The target is a gammaproteobacterial member of the formamidopyrimidine-DNA glycosylase N-terminal domain superfamily: MPELPEVETTRRGVEPHVKDQRVKRLLVREGRLRWPIPPDLPGLLQGQRIERVERRAKYLLFHTAAGALLVHLGMSGSLRLVPPSQQPARHDHFDIELAGGNVLRYNDPRRFGCCLWVAHGESHALLENLGP

The starting binder is a nanobody of 118 residues: QVQLQESGGGLVQAGGSLRLSCAASAAISRFYGMGWYRQAPGKERAAAAAATNSGSIYAADSVKGRFTISRDNAKNTVYLQMNSLKPEDTAVYYCAAFRLSYDAEYYWGQGTQVTVSS

Co-folded model of the target and the binder:
């Protein structure tokens, strides 16, 4: 079960490889997570530059000019960089393909994680209760 | 504690329509989203239709084009308009609210039975 230290380790490991890169595509293979992955999320994220990766509580926030991609690892989730040649496995729910060629891949056998969009106009109201 | 109260379920013939309502005890604008889950006999509870606060709509493939979710923030109420009902739509329908907090939370209604006869 990912706890705060594991989530922070993920943030530190991921950020150097995604910061200042544009998202080529969000590929959703299985949208059923704690909340269904919003169907418009791939279009909202495509082409956005990831400015930084923030952790708030157990959430990872990938900030862009238009808003933030919010990822929660749930009980069994993991988020890892993989080369584009690596074949997906059964529980690999989504990929964030980066313009530089690397892929950020989310695996969650129990499906308790989250992959959500929060527009800038919503961020204060929706995120105020996340905690540190 | 948020309370969600469903209404509008019942028995209807195939091809018919029902409108479900879900009244929340708190402002629904504070949730990331609200939606309707359903659980048919012998199956797991699954999302039928859901909407984020920003208006992003999810609908399961089995209900696309037939079910429409809508919100009335002034009344703290979410609606599910169900048209062209089929026997496979028979289920208990649950209103759900999803809140981003320290750990993301669901709030659930008690459920309302929808039965579609052939």
């Amino acid at each position: 079960m990912p706890e705060l230290p594991e989530v922070e380790t993920t943030r530190r490991g991921v950020e150097p490889h995604v910061k200042d890169q544009r998202v080529k595509r969000l590929l959703v293979r299985e949208g059923r997570l704690r909340w269904p992955i919003p169907p418009d999320l791939p279009g909202l994220l495509q082409g956005q530059r990831i400015e930084r990766v923030e952790r708030r509580a157990k959430y990872l926030l990938f900030h862009t000019a238009a808003g933030a991609l919010l990822v929660h690892l749930g009980m069994s989730g993991s988020l890892r960089l993989v080369p584009p040649s690596q074949q997906p496995a059964r529980h690999d729910h989504f990929d964030i393909e980066l313009a530089g060629g690397n892929v950020l891949r989310y695996n969650d056998p129990r499906r308790f994680g989250c992959c959500l969009w929060v527009a800038h106009g919503e961020s204060h109201a929706l995120l105020e209760n996340l905690g540190p | 504690q948020v309370q969600l109260q469903e209404s509008g379920g019942g028995l209807v013939q195939a091809g018919g329509s029902l409108r479900l309502s879900c009244a929340a005890s708190a402002a629904i604008s504070r949730f990331y989203g609200m939606g309707w889950y359903r659980q048919a006999p012998g199956k797991e509870r699954a999302a039928a239709a859901a909407a984020t606060n920003s208006g992003s709509i999810y609908a399961a493939d089995s209900v696309k084009g037939r079910f429409t979710i809508s919100r009335d923030n002034a009344k703290n109420t979410v609606y599910l308009q169900m048209n062209s009902l089929k026997p496979e739509d028979t289920a208990v329908y649950y209103c759900a609210a999803f809140r981003l907090s320290y750990d993301a939370e669901y709030y659930w209604g008690q459920g309302t039975q929808v039965t579609v006869s052939s």

The site on the target includes a loop bearing R34, W35, P36 and P39, strand residues such as Y59, H72, C114 and L116, and helical residues including D40, E122 and L126. Each chain is numbered sequentially, without an antibody numbering scheme. Every structure and effect on binding described here comes from computation, not experiment.

The first mutant pairs F31Y, in CDR1, with A50F, in CDR2. Binder F31 only grazes target L126, while A50 rests against target W35. Predicted affinity is far lower, and the starting design remains the parent sequence. The mutant cannot be placed reliably on the target. A phenyl ring may not fit where alanine meets W35, but the two swaps are not tested separately.

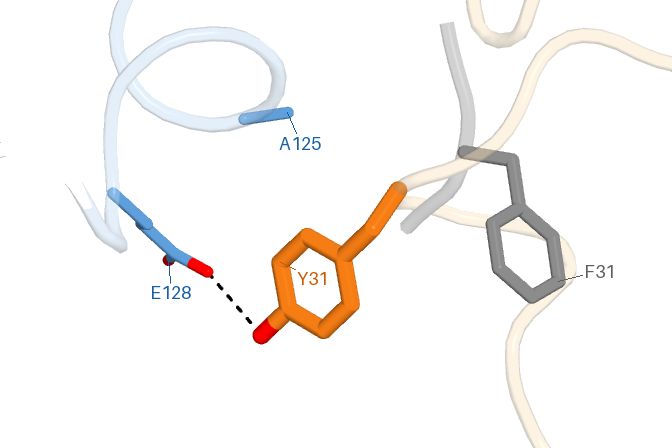
F31Y, with the old side chain in gray, the new one in orange, and target A125 and E128 in blue. Dashes in these pictures mark polar contacts in a single prediction; a bond that most other predictions lack is treated as absent in the text.

Next come S54G and Y106F. Binder S54 brushes target E122; Y106, in CDR3, lies against target R34 and W35 and hydrogen-bonds to the R34 backbone. The modelled interaction gets stronger, and both swaps are kept. The G54 backbone now bonds to E122, F106 retains the ring contacts, and the binder's framework Y37 bonds to the R34 backbone. That substitute bond may make the lost hydroxyl dispensable, though either swap could account for the gain.

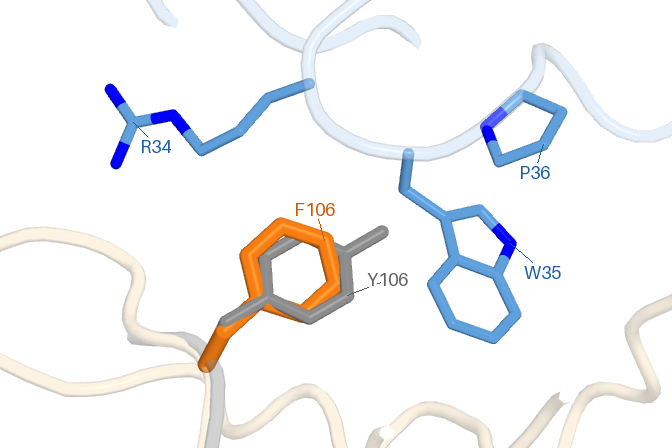
Y106F beside target R34, W35 and P36.

F106V replaces the ring that meets target R34 and W35 with a small branched side chain. Predicted affinity hardly moves, so F106 stays. Valine reaches only R34, while binder Y37 and A96 close against W35, perhaps compensating.

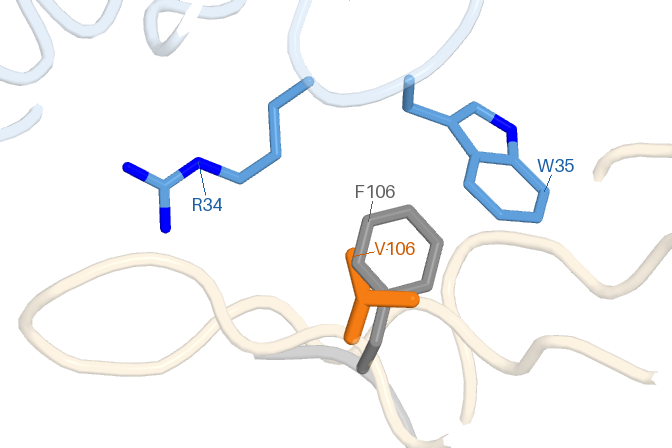
F106V with target R34 and W35.

A104P alters a CDR3 alanine that leans on target Y59 and makes backbone hydrogen bonds to it and to target R34. This mutant is expected to be a stronger binder and becomes the parent sequence. Proline gives up the Y59 bond but nestles against target Y59, H72 and C114. Its ring probably fills this surface better and may stiffen the loop.

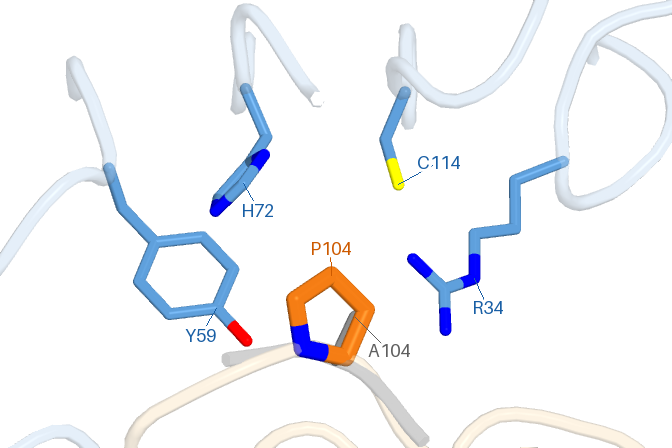
A104P among target R34, Y59, H72 and C114.

Y58W and F98I change two binder aromatics: Y58 of CDR2 covers target P36 and P39, and F98 of CDR3 meets target R34 and W35. The modelled interaction gets weaker, and neither swap is kept. W58 still covers both prolines, but I98 holds only W35, and binder P104 loses its bond to R34. Other mutants tolerate similar losses, so these contacts do not settle the cause.

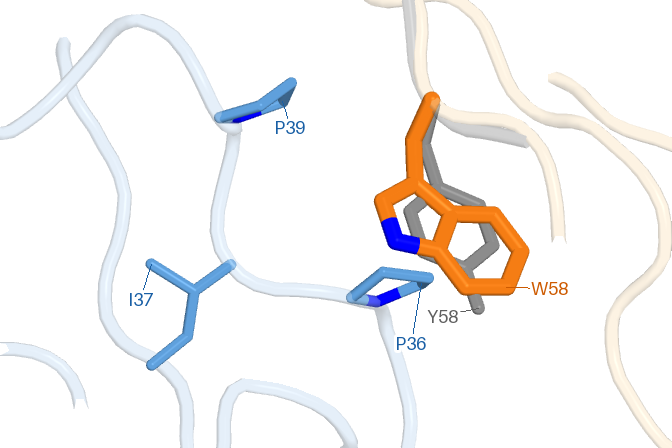
Y58W near target P36, I37 and P39.

Another mutant combines A51P, N53D and L100F. In CDR2, A51 and N53 lightly touch target W35 and E122, respectively; in CDR3, L100 sits against target L116. Predicted affinity drops steeply, leaving the parent sequence in place. No dependable complex emerges. Proline could distort the backbone, aspartate could repel E122, or phenylalanine could crowd the interface.

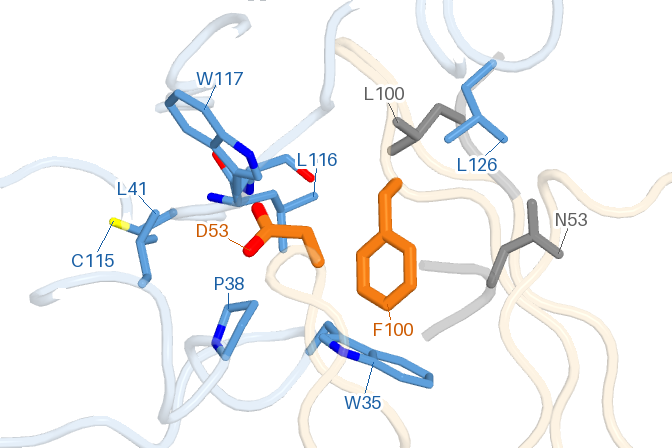
L100F and N53D laid onto the parent's pose, with target W35, P38, L116, W117 and L126 among the residues drawn.

T52V and F98L both affect binder neighbours of target W35, with F98 also contacting target R34. The modelled interaction is about as strong as before, and the parent sequence stands. L98 stays against W35, whereas V52 merely skims it. Binder G54 and P104 lose backbone hydrogen bonds, possibly offset by a new salt bridge from binder D103 to target K58.

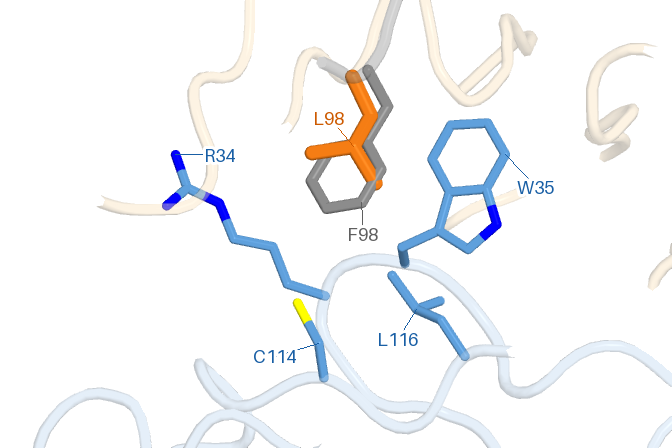
F98L with target R34, W35, C114 and L116.

Y58K puts lysine in place of the ring lying over target P36 and P39. The result is expected to be a much weaker binder and is discarded. The lysine finds no lasting partner. Aromatic faces stack well on proline rings, and a flexible, charged chain probably cannot supply that packing.

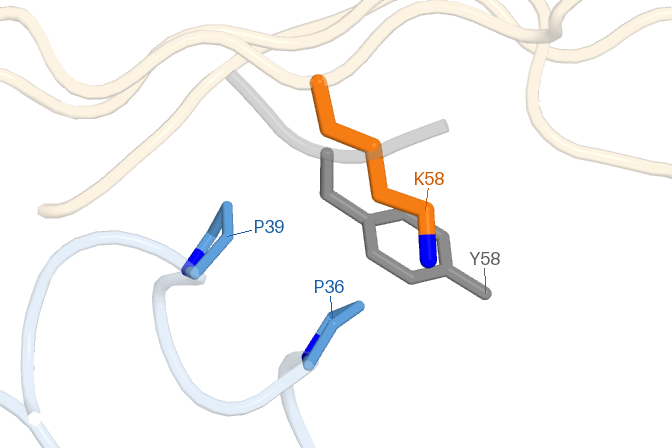
Y58K beside target P36 and P39.

P104G and F106P act together in CDR3, where P104 contacts target R34, Y59, H72 and C114, and F106 meets target R34 and W35. Predicted affinity is lower, so both swaps are dropped. G104 keeps only the backbone bond to R34, and P106 no longer reaches W35. Since valine at 106 loses W35 without evident cost, likelier causes are the missing ring at 104 or an altered loop shape.

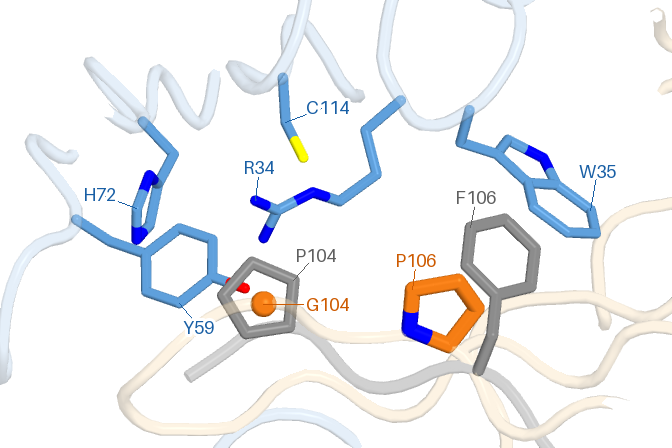
P104G and F106P with target R34, W35, Y59, H72 and C114.

Y32F, S56I and Y58F each remove a binder hydroxyl. Y32, in CDR1, lies among target W35, L116, W117 and L126 and bonds to the W117 backbone; S56, in CDR2, bonds to target D40; Y58 covers target P36 and P39. The modelled interaction gets far weaker, and the parent sequence is retained. With no trustworthy placement of the mutant, loss of the hydrogen bonds is only a plausible explanation.

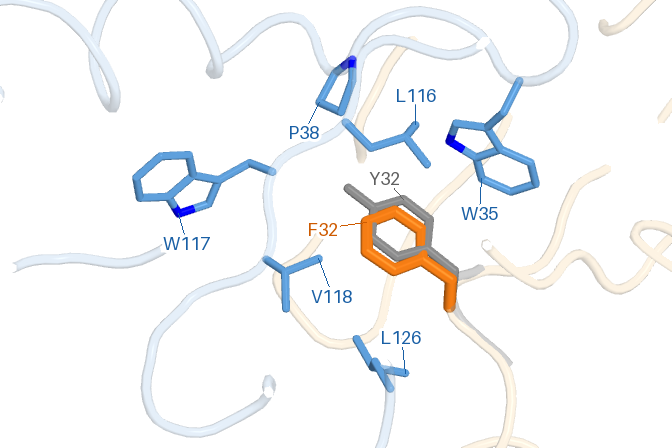
Y32F laid onto the parent's pose, amid target W35, P38, L116, W117, V118 and L126.

N53S shortens a CDR2 side chain in marginal contact with target E122. Predicted affinity is essentially unchanged, and the swap is not adopted. Serine does form a hydrogen bond to E122, but this may be worth little more than the bonds to water that it replaces.

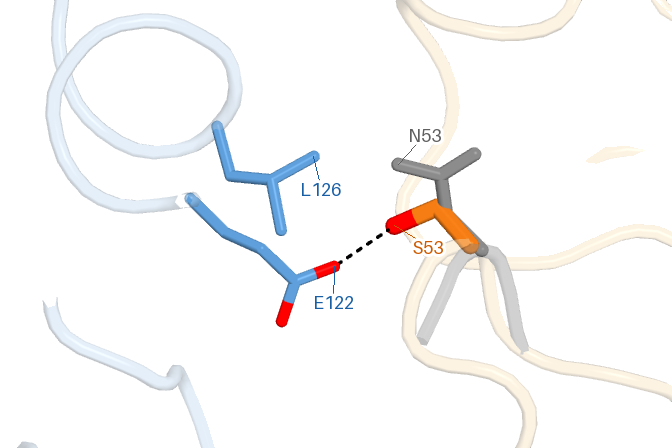
N53S near target E122 and L126.

Y32M, S56V and R99N replace the tyrosine lodged among target W35, L116, W117 and L126, the serine bonded to target D40, and a CDR3 arginine that just reaches target N129. A much weaker binder is predicted, and none of the swaps carries forward. M32 keeps only L116, V56 meets target P38 instead of D40, and N99 grazes target Y59. Losing the broad ring and the hydroxyl bonds probably matters, although the individual costs are unknown.

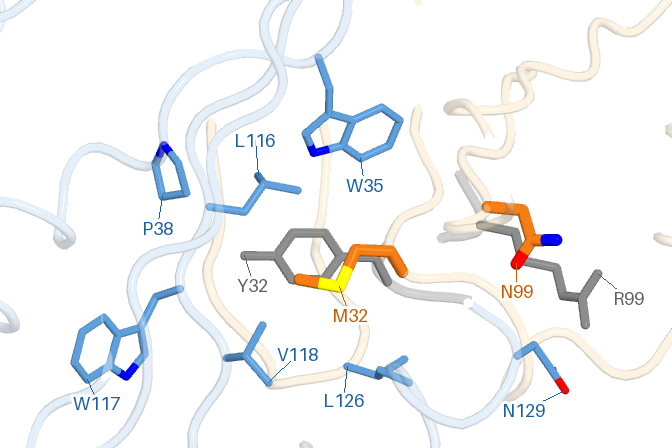
Y32M and R99N with target residues including W35, L116, W117, L126 and N129.

L100I moves the branch point of the CDR3 side chain resting on target L116. The modelled interaction holds steady, and leucine stays. Isoleucine contacts target Y59, L70, L116, L127 and L130, but binder P104 loses its bond to target R34. Either isomer seems adequate for this hydrophobic patch; wider contact need not raise predicted affinity.

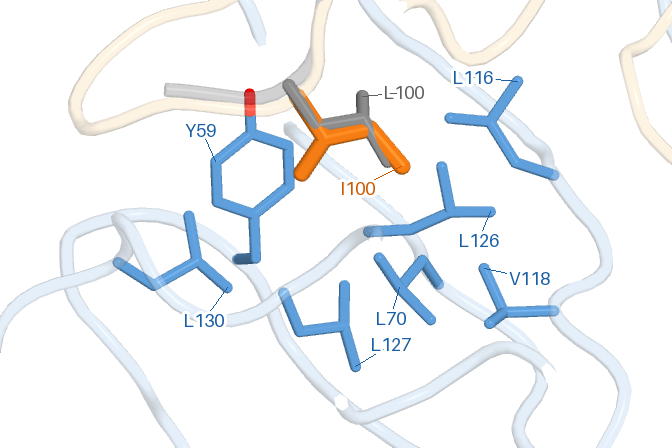
L100I among target Y59, L70, L116, V118, L126, L127 and L130.

T52S, N53S and F98L are made together. In the parent sequence, T52 abuts target W35, N53 brushes target E122, and F98 meets target R34 and W35. Predicted affinity is higher, and all three swaps are kept. S52 has no persistent contact, S53 bonds to E122, and L98 rests on W35. Binder D103 gains hydrogen bonds to target Y59 and H72, while binder Y32 lets go of target W117 and L126. N53S alone and F98L with T52V make little difference, which points to T52S or the combination, perhaps because smaller side chains let the loops resettle.

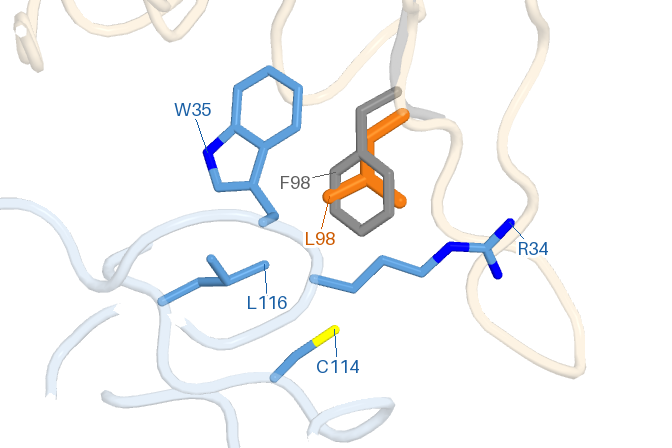
F98L beside target R34, W35, C114 and L116.

Y58Q, D103Y and P104R span two patches. Binder Y58 covers target P36 and P39; D103 pairs with target K58 and bonds to target Y59 and H72; P104 fits against target Y59, H72 and C114. The modelled interaction weakens sharply, and the parent sequence stands. No reliable bound arrangement is found. Losing the ring at 58 would fit the Y58K result, but removing the salt bridge or crowding in an arginine could also contribute.

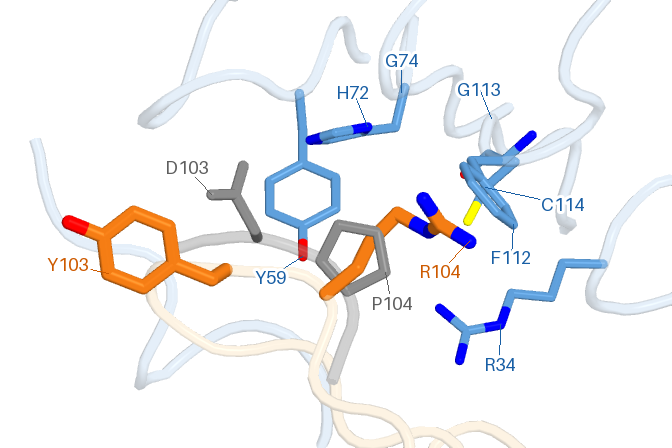
P104R and D103Y laid onto the parent's pose, with target residues including R34, Y59, H72, F112 and C114.

The best design overall carries T52S, N53S, S54G, F98L, A104P and Y106F. Its interface is modelled with confidence, and it is expected to be a far stronger binder than the starting nanobody: QVQLQESGGGLVQAGGSLRLSCAASAAISRFYGMGWYRQAPGKERAAAAAASSGGSIYAADSVKGRFTISRDNAKNTVYLQMNSLKPEDTAVYYCAALRLSYDPEFYWGQGTQVTVSS

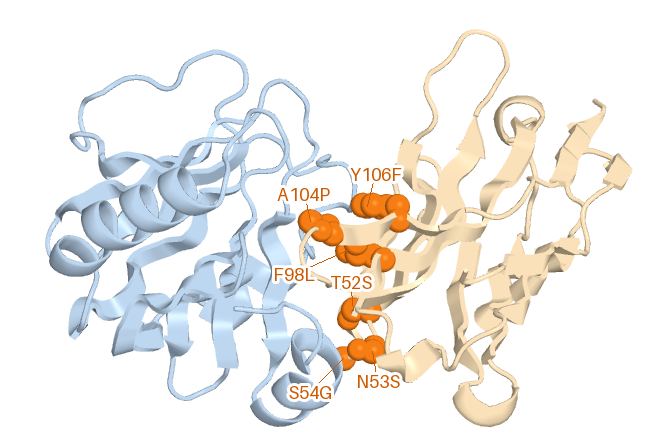
The final complex, with the target in pale blue, the binder in pale orange, and side chains that differ from the start as orange spheres.

Against this target, the predictions favor nonpolar packing around W35, supplied by binder Y32, A50, L98 and F106. The clearest single-swap evidence supports proline at binder position 104, against target Y59, H72 and C114, and tyrosine over lysine at 58, against target P36 and P39. There is latitude at binder position 100, which accepts leucine or isoleucine, and at 106, which accepts phenylalanine or valine.

Around this packing, the favored design has small residues at 52 to 54, with S53 and G54 bonding to target E122. Binder S56 bonds to target D40, and binder D103 and R30 pair with the opposite charges of target K58 and E128, though these contacts are not tested singly. The predictions disfavor lysine at 58 and, on the less specific evidence of combined swaps, added bulk at 50, proline at 51 or 106, glycine or arginine at 104, and the joint replacement of Y32 and S56 by nonpolar residues.